Side-chain swaps in a minibinder against a bacterial SnoaL-like domain protein

The target was a SnoaL-like domain-containing protein from bacteria.

Target sequence: MTHPLKLTWETYTASWKAATPTEKQTLFAQSLDPQCVYNDPNVAAQGWRELTAYMEAFHQQVPGGHFQTKTFVSHHQQSMATWNMLDGNGQVIGEGTSYGKYNDQGKLVAMTGFFAAA

Starting binder: SKLFEKAIALLVLKNSKNPKDKKLFEYFYDYLKKNFPFFDMVFSNLLAKFSEKEAEEKLEKYKKKIKKKQ

Folding the sequences together gives this model.
Amino acid sequence: MTHPLKLTWETYTASWKAATPTEKQTLFAQSLDPQCVYNDPNVAAQGWRELTAYMEAFHQQVPGGHFQTKTFVSHHQQSMATWNMLDGNGQVIGEGTSYGKYNDQGKLVAMTGFFAAA
Amino acid sequence: SKLFEKAIALLVLKNSKNPKDKKLFEYFYDYLKKNFPFFDMVFSNLLAKFSEKEAEEKLEKYKKKIKKKQ
Repeated sequence: MTHPLKLTWETYTASWKAATPTEKQTLFAQSLDPQCVYNDPNVAAQGWRELTAYMEAFHQQVPGGHFQTKTFVSHHQQSMATWNMLDGNGQVIGEGTSYGKYNDQGKLVAMTGFFAAA
Repeated sequence: SKLFEKAIALLVLKNSKNPKDKKLFEYFYDYLKKNFPFFDMVFSNLLAKFSEKEAEEKLEKYKKKIKKKQ
């Protein structure tokens, strides 16, 4: 079997780029548990509504912003990924690492991002 | 991008030799960090990519660009 957790992670990652709430909801339905928790150094977001709001705030700061996975490893329904953050012109403007935890249906229940501070 | 432009402006302030700019840097860094959740990552990435000399060269190019637009 191919790495289904990688597919889930990439579907979730694509949701950051999706232009509309409807497009995000479609990708969330494929990849995220409705009760998922997103955390990074700056926010805790519970569920799809709060995550959507944070993604929209991100796009206000970085029009066309999105993420590109560099590395991905997984075991025991958990993953670790490194990524680049790109702006709408394709410029890499940041990087980081994220932990993912998956339920028995292979959907993400926790996404925790780590990135450097100055 | 808007966030990257802010990061460059802050780098200019960080590299200034004017003592008053040190306090301004600290103030604006705290403000940007608090109000723009990805700012710190972007600024950290910028600092890691540029040595002190390279940052000064970027600064000079930016200053010339602004003068041409006046």

Every structure and binding effect described here was predicted by computer, and none was measured.

1. The first candidate made two swaps in the starting binder, which served as the reference: S1->R and N45->L. S1 had rested against target D87, and N45 against target I93 and G94. From what the model said, the pair likely diminished binding. The candidate could not be placed reliably, so there were no new contacts to explain the loss.

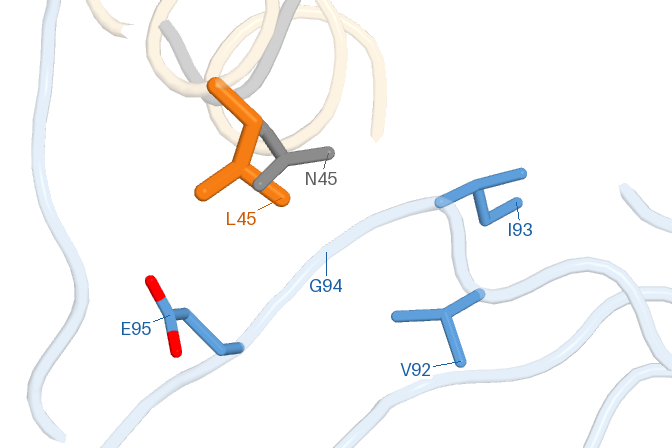
N45->L laid onto the earlier pose near target V92, I93, G94 and E95, with the old side chain gray, the new one orange and target residues blue. Only one of the repeated predictions is pictured each time, with dashes for its possible hydrogen bonds; only those that persist from model to model count as bonds in the text.

2. Binder Y29->L and S44->A came next. Y29 had touched target A118 and hydrogen-bonded to its backbone, while S44 lay along target A116 to A118. Computed binding was essentially unaltered, and the reference stayed. The pose was uncertain, making this weak evidence that either side chain was dispensable.

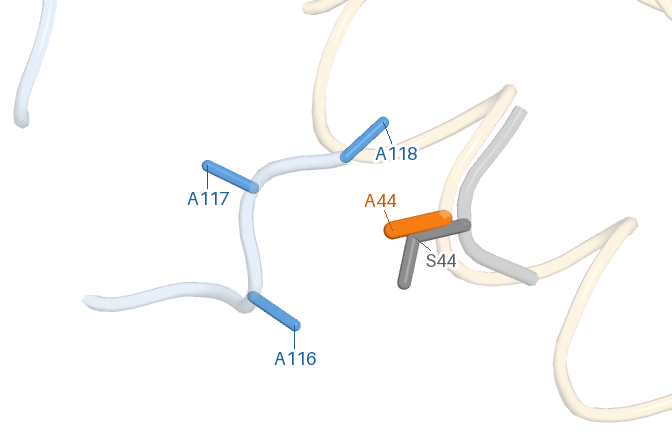
S44->A beside target A116, A117 and A118.

3. This candidate combined binder K2->G, L3->S, F36->L and F43->Y. On the target, K2 had grazed Q61, L3 had met V62, F36 had leaned on Q61 and F43 on A118. The set was predicted to reduce affinity and was dropped. No dependable pose emerged, though trimming two hydrophobic side chains may have contributed.

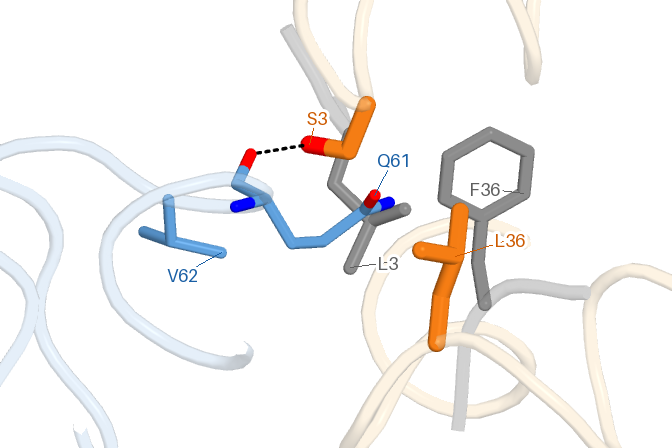
L3->S and F36->L near target Q61 and V62.

4. The binder swaps were F4->S, Y29->F and V42->N. Both F4 and V42 had sat against target I93, and Y29 had bonded to target A118. The variant showed poorer predicted binding. Its placement was unresolved, but polar replacements would plausibly make worse partners for the greasy I93 side chain.

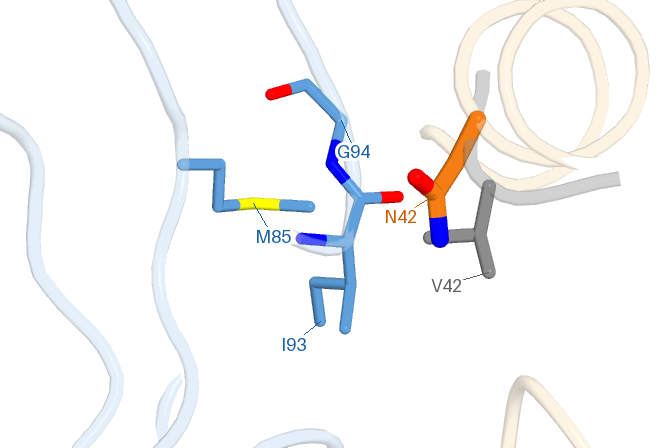
V42->N laid onto the earlier pose near target M85, I93 and G94.

5. Binder Y29->W and D40->E altered two residues that had hydrogen-bonded to the backbone of target A118, with D40 also touching target A117. According to the model, they likely had no real effect on binding, and neither was kept. W29 made no lasting contact, while E40 retained its bond and also reached target A116. Loss and gain may have cancelled.

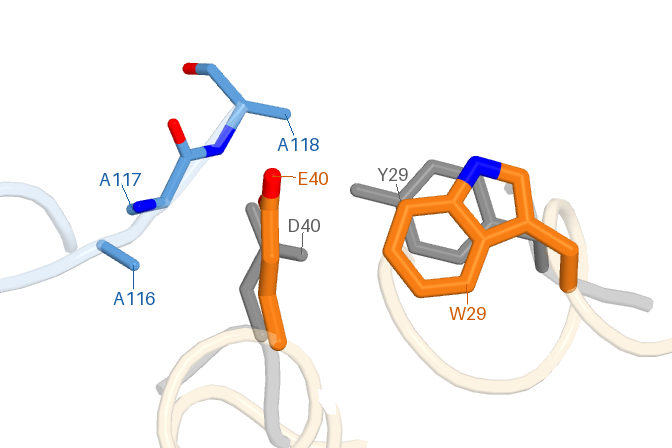
D40->E and Y29->W beside target A116, A117 and A118.

6. Binder S1->I and V42->I replaced residues lying against target D87 and I93, respectively. The calculation gave about the same binding, leaving the reference in place. I1 lost steady contact, while I42 used its extra carbon to reach target M85 as well as I93, apparently for no net benefit.

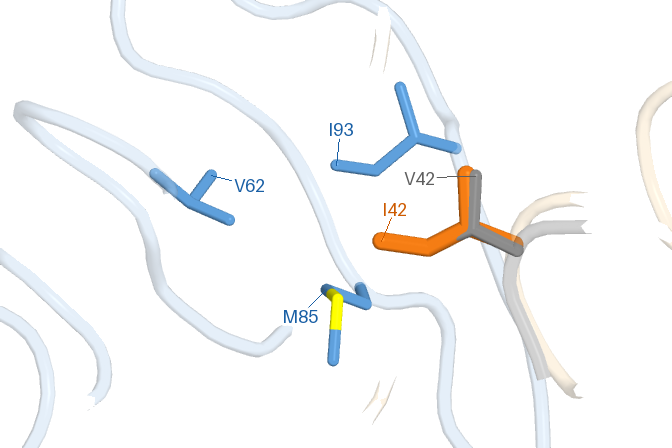
V42->I with target V62, M85 and I93.

7. Binder F4->V and N45->M changed two neighbors of target I93, with N45 also touching target G94. In the modelled complex this was an affinity-reducing combination, and it was discarded. With no trustworthy pose, the loss of the F4 ring was only a possible cause.

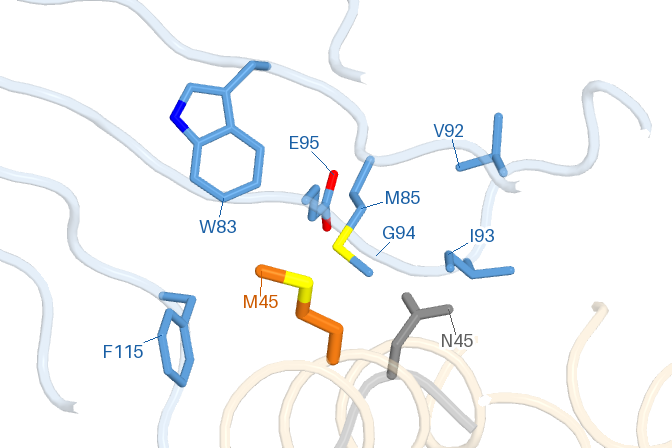
N45->M near target W83, M85, V92 to E95 and F115.

8. This candidate carried binder L3->F, P37->A and V42->N. L3 had touched target V62, and V42 target I93. P37 had rested on target Y54, its backbone hydrogen-bonded to target N42. The variant showed weaker computed binding and no settled pose. Like candidate 4, it put a polar amide in place of a hydrophobic partner for I93, a shared suspect that was never tested alone.

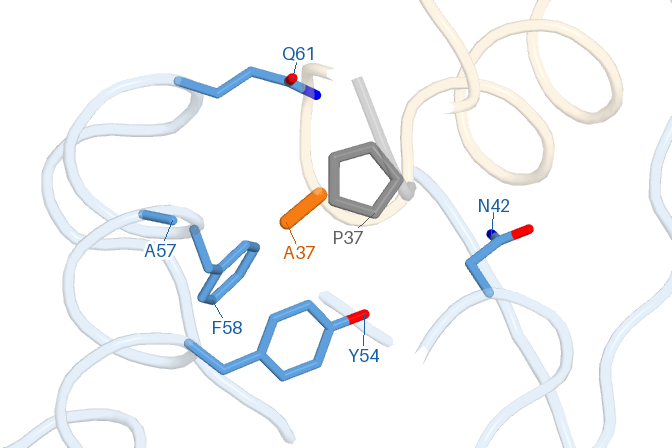
P37->A near target N42, Y54, A57, F58 and Q61.

9. Binder P37->Y, V42->I and N45->F came together. P37 had contacted target N42 and Y54, V42 target I93, and N45 target I93 and G94. Going by the model, they likely enhanced binding, and this became the reference. Y37 spread across target N42, V43, Y54, A57 and Q61, with a backbone hydrogen bond to Q61. F45 covered target V92 through E95 and I42 added target M85, although binder L3 lost its packing on target V62.

Since I42 had appeared in a neutral candidate, the two rings were the likelier contributors. Glycine has no side chain, so G94 probably left a flat patch of strand suited to an aromatic ring.

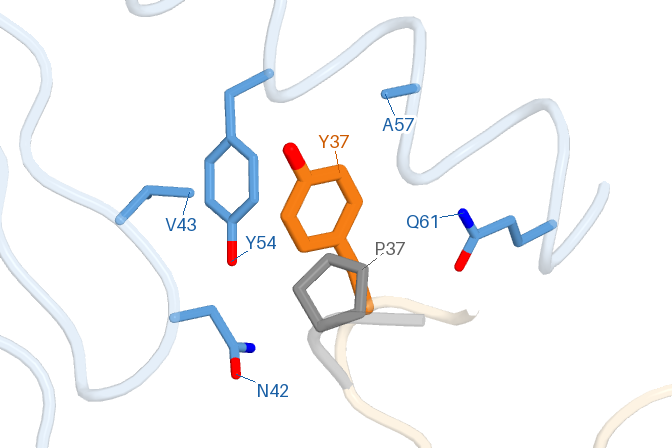
P37->Y among target N42, V43, Y54, A57 and Q61.

10. The next swaps were binder D40->S and A48->K. D40 had touched target A117 and bonded to the A118 backbone, whereas A48 had no regular partner. Tighter binding was computed, and both were carried forward. S40 kept only the A117 contact, while K48 formed a salt bridge with target E95. Pairing opposite charges plausibly helped, as might removing an acid near the target's C-terminus.

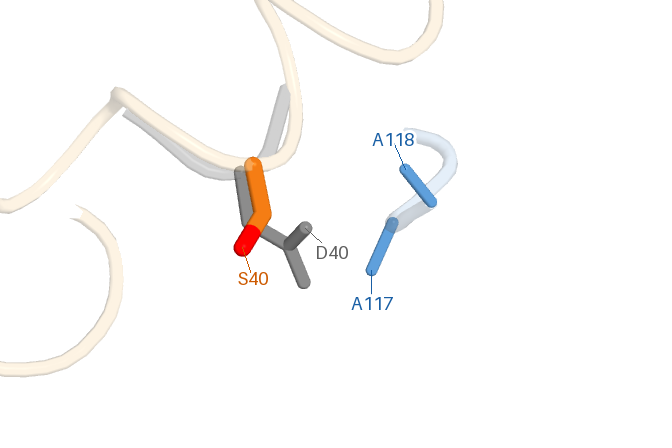
D40->S beside target A117 and A118.

11. Binder F45->N and K48->A restored two starting residues, replacing the ring on target V92 to E95 and the lysine paired with E95. The change was predicted to lower affinity, so the reference stood. N45 reached only I93 and G94, A48 had no stable contact, and binder S1 lost a backbone bond to target D87. This supported the value of the ring and charge together without separating them.

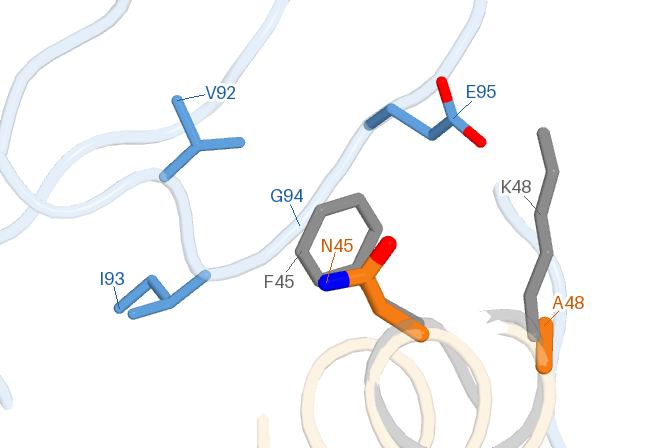
F45->N and K48->A along target V92, I93, G94 and E95.

12. This candidate made binder S1->T, F4->W, F38->M and I42->M. On the target, S1 had bonded to D87, F4 had touched Q91 and I93, F38 had nestled among Y54, F58, M85 and F115, and I42 had met M85 and I93. It showed poorer modelled binding and was set aside. T1 lost the bond, W4 kept the same partners, M38 retained only F58 and M42 only I93. The methionines may have given up packing with nothing in return.

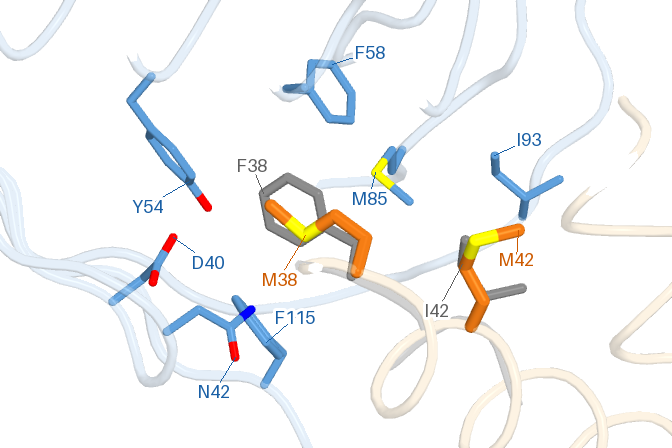
F38->M and I42->M with target D40, N42, Y54, F58, M85, I93 and F115.

13. Binder L3->Q, F36->T and F45->Y followed. L3 had brushed target Q61 and V62, F36 had lain on Q61, and F45 had covered target V92 to E95. The model suggested diminished binding, so none was adopted. Q3 and Y45 kept their predecessors' partners, but T36 hardly reached Q61. Losing that ring was the visible difference, though a cost from the Y45 hydroxyl could not be excluded.

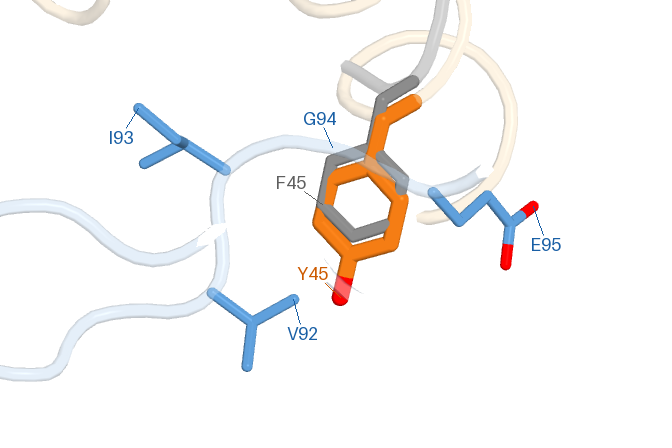
F45->Y over target V92, I93, G94 and E95.

14. The binder swaps were F4->R, M41->Y and K48->R. On the target, F4 had contacted Q91 and I93, M41 had fitted among W83, M85, G94 and F115, and K48 had paired with E95. Computed binding came out weaker, and the reference held. Both arginines kept the old partners, but Y41 shifted to target P41, F115 and A117. Binder S40 lost A117, while binder F38 gained a backbone bond to target Q61. A rigid ring probably fitted the recess less well than flexible methionine.

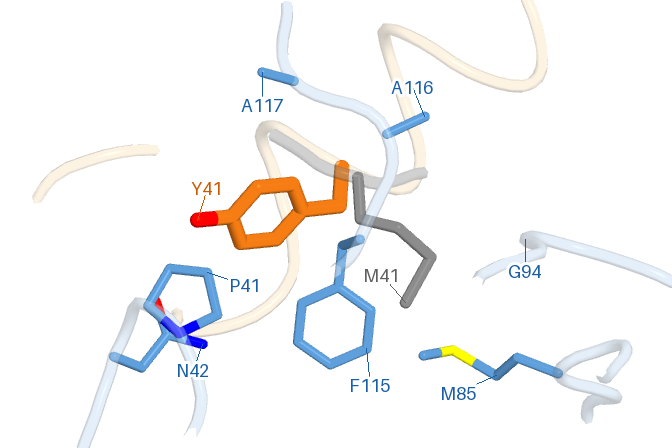
M41->Y with target P41, N42, M85, G94, F115, A116 and A117.

15. Binder F38->L and L46->A shrank two side chains. F38 had sat among target Y54, F58, M85 and F115, and L46 had no consistent contact. The pair was predicted to enhance affinity and became the reference. A46 stayed clear of the target, while L38 touched only F58 and bonded through its backbone to target Q61.

Binder Y37 traded its bond to target N42 for one to the target F58 backbone. Binder S40 gained a backbone bond with target A118, and binder K58 a hydrogen bond to target Q91. Leucine may have let the binder settle differently, although the M38 candidate suggested that less bulk alone was not enough.

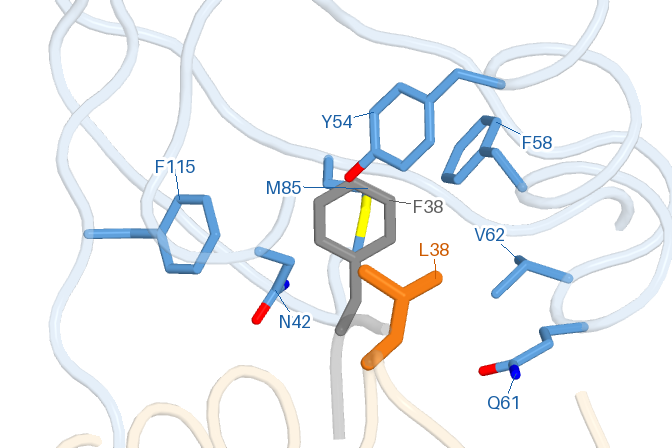
F38->L among target N42, Y54, F58, Q61, V62, M85 and F115.

16. This candidate had binder Y29->F, N35->H and F50->Y. Y29 had bonded to the target A118 backbone, N35 had skimmed target Q61, and F50 had no lasting partner. It showed better predicted binding and took over as the reference. F29 rested on A118, H35 remained marginal, and Y50 hydrogen-bonded to target Q91. The added hydroxyl offered a plausible, though unisolated, explanation.

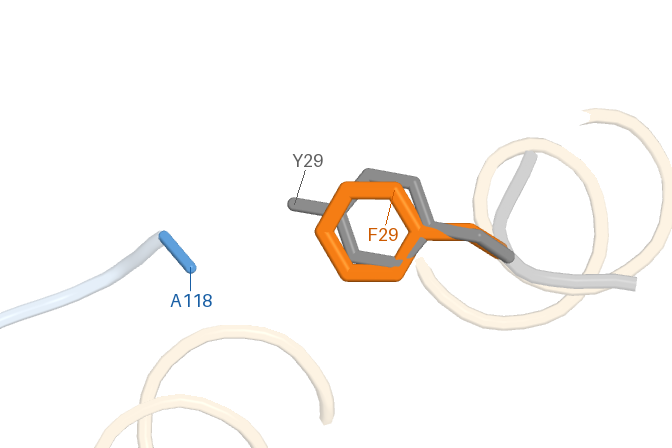
Y29->F beside target A118.

17. Binder F43->M and F45->A replaced one ring that only grazed target A118 and another spanning target V92 to E95. By the model's account, they likely diminished binding sharply, and both were rejected. No reliable pose remained. Given its much broader footprint, F45 was probably the greater loss.

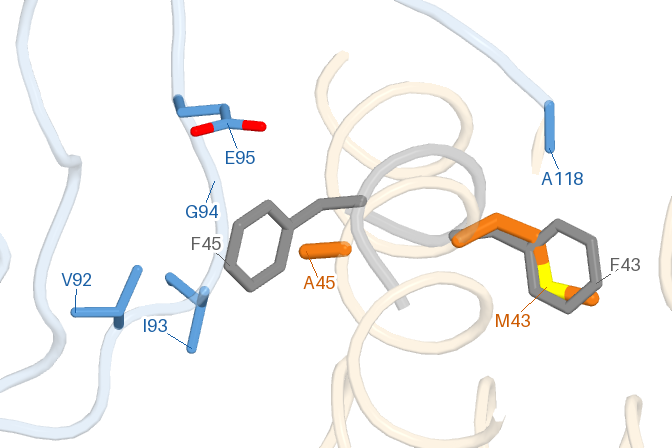
F45->A and F43->M near target V92 to E95 and A118.

18. Binder S1->V, F36->Y, I42->V and L47->M came next. S1 had bonded to target D87, F36 had touched target Q61, I42 had met target M85, and L47 had no steady partner. The computed result was tighter binding, making this the reference. V1 lost contact, Y36 stayed on Q61, V42 met target I93, M47 brushed target A118, and binder K2 gained target N89. These small shifts did not clearly explain the gain.

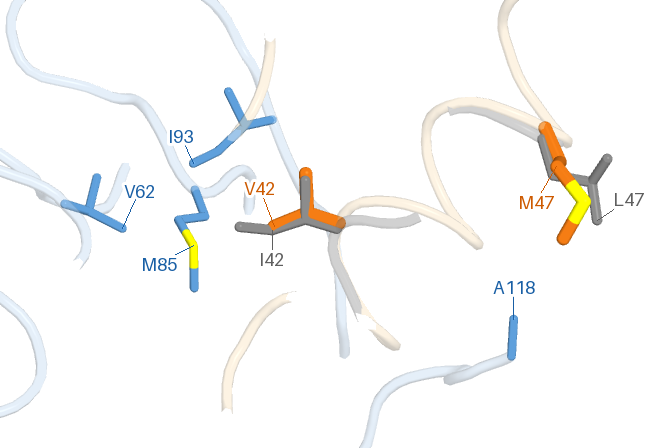
I42->V and L47->M with target V62, M85, I93 and A118.

19. Binder K2->L and L38->W were tried together. K2 had touched target N89, while L38 had rested on target F58 and bonded to target Q61. The variant was predicted to reduce affinity and was not kept. L2 only skimmed target D87 and N89. W38 reached target W16, Y54, F58, M85 and F115 but lost the Q61 bond, and binder Y37 switched its bond from F58 back to target N42. The bulky ring may have disturbed the seating that leucine allowed, despite touching more residues.

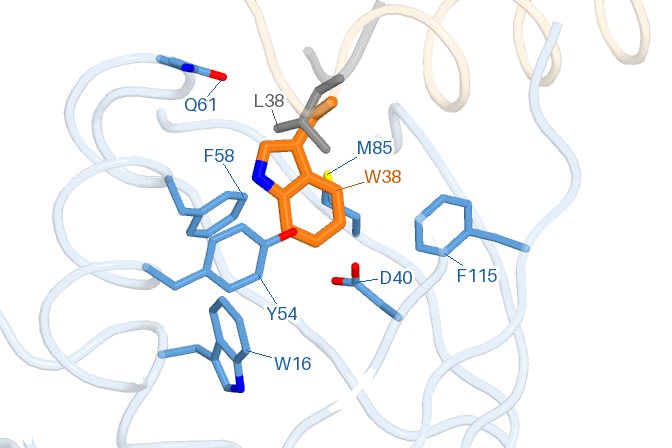
L38->W among target W16, D40, Y54, F58, Q61, M85 and F115.

The best design was candidate 18, with a confidently modelled interface and far better predicted binding than the start.

Final binder: VKLFEKAIALLVLKNSKNPKDKKLFEYFFDYLKKHYYLFSMVFSFAMKKYSEKEAEEKLEKYKKKIKKKQ

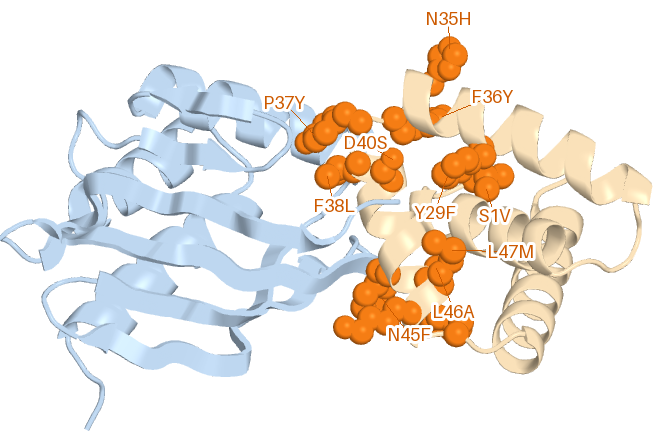
The final complex, with the target pale blue, the binder pale orange and side chains that differ from the start as orange spheres.

Although the swaps always came in groups, the predictions favored a recognizable pattern. The target's V92 to E95 strand preferred phenylalanine at binder position 45, with lysine at 48 pairing with E95 and K49 joining it in the final model. Binder F4 and valine or isoleucine at 42 supplied hydrophobic packing around target I93, and binder M41 met target M85 and F115. The target's Y54 to Q61 helix suited aromatic rings at binder 36 and 37 and leucine at 38. At the edges, binder Y50 and K58 hydrogen-bonded to target Q91, while binder F29, S40 and S44 held the target's A117 and A118 tail.

The predictions argued against candidates that stripped the ring from binder 4, 36 or 45, put asparagine at 42, or placed tyrosine at 41 or tryptophan at 38. A good fit with well-placed polar bonds appeared to matter more than simply filling the target's hydrophobic pocket.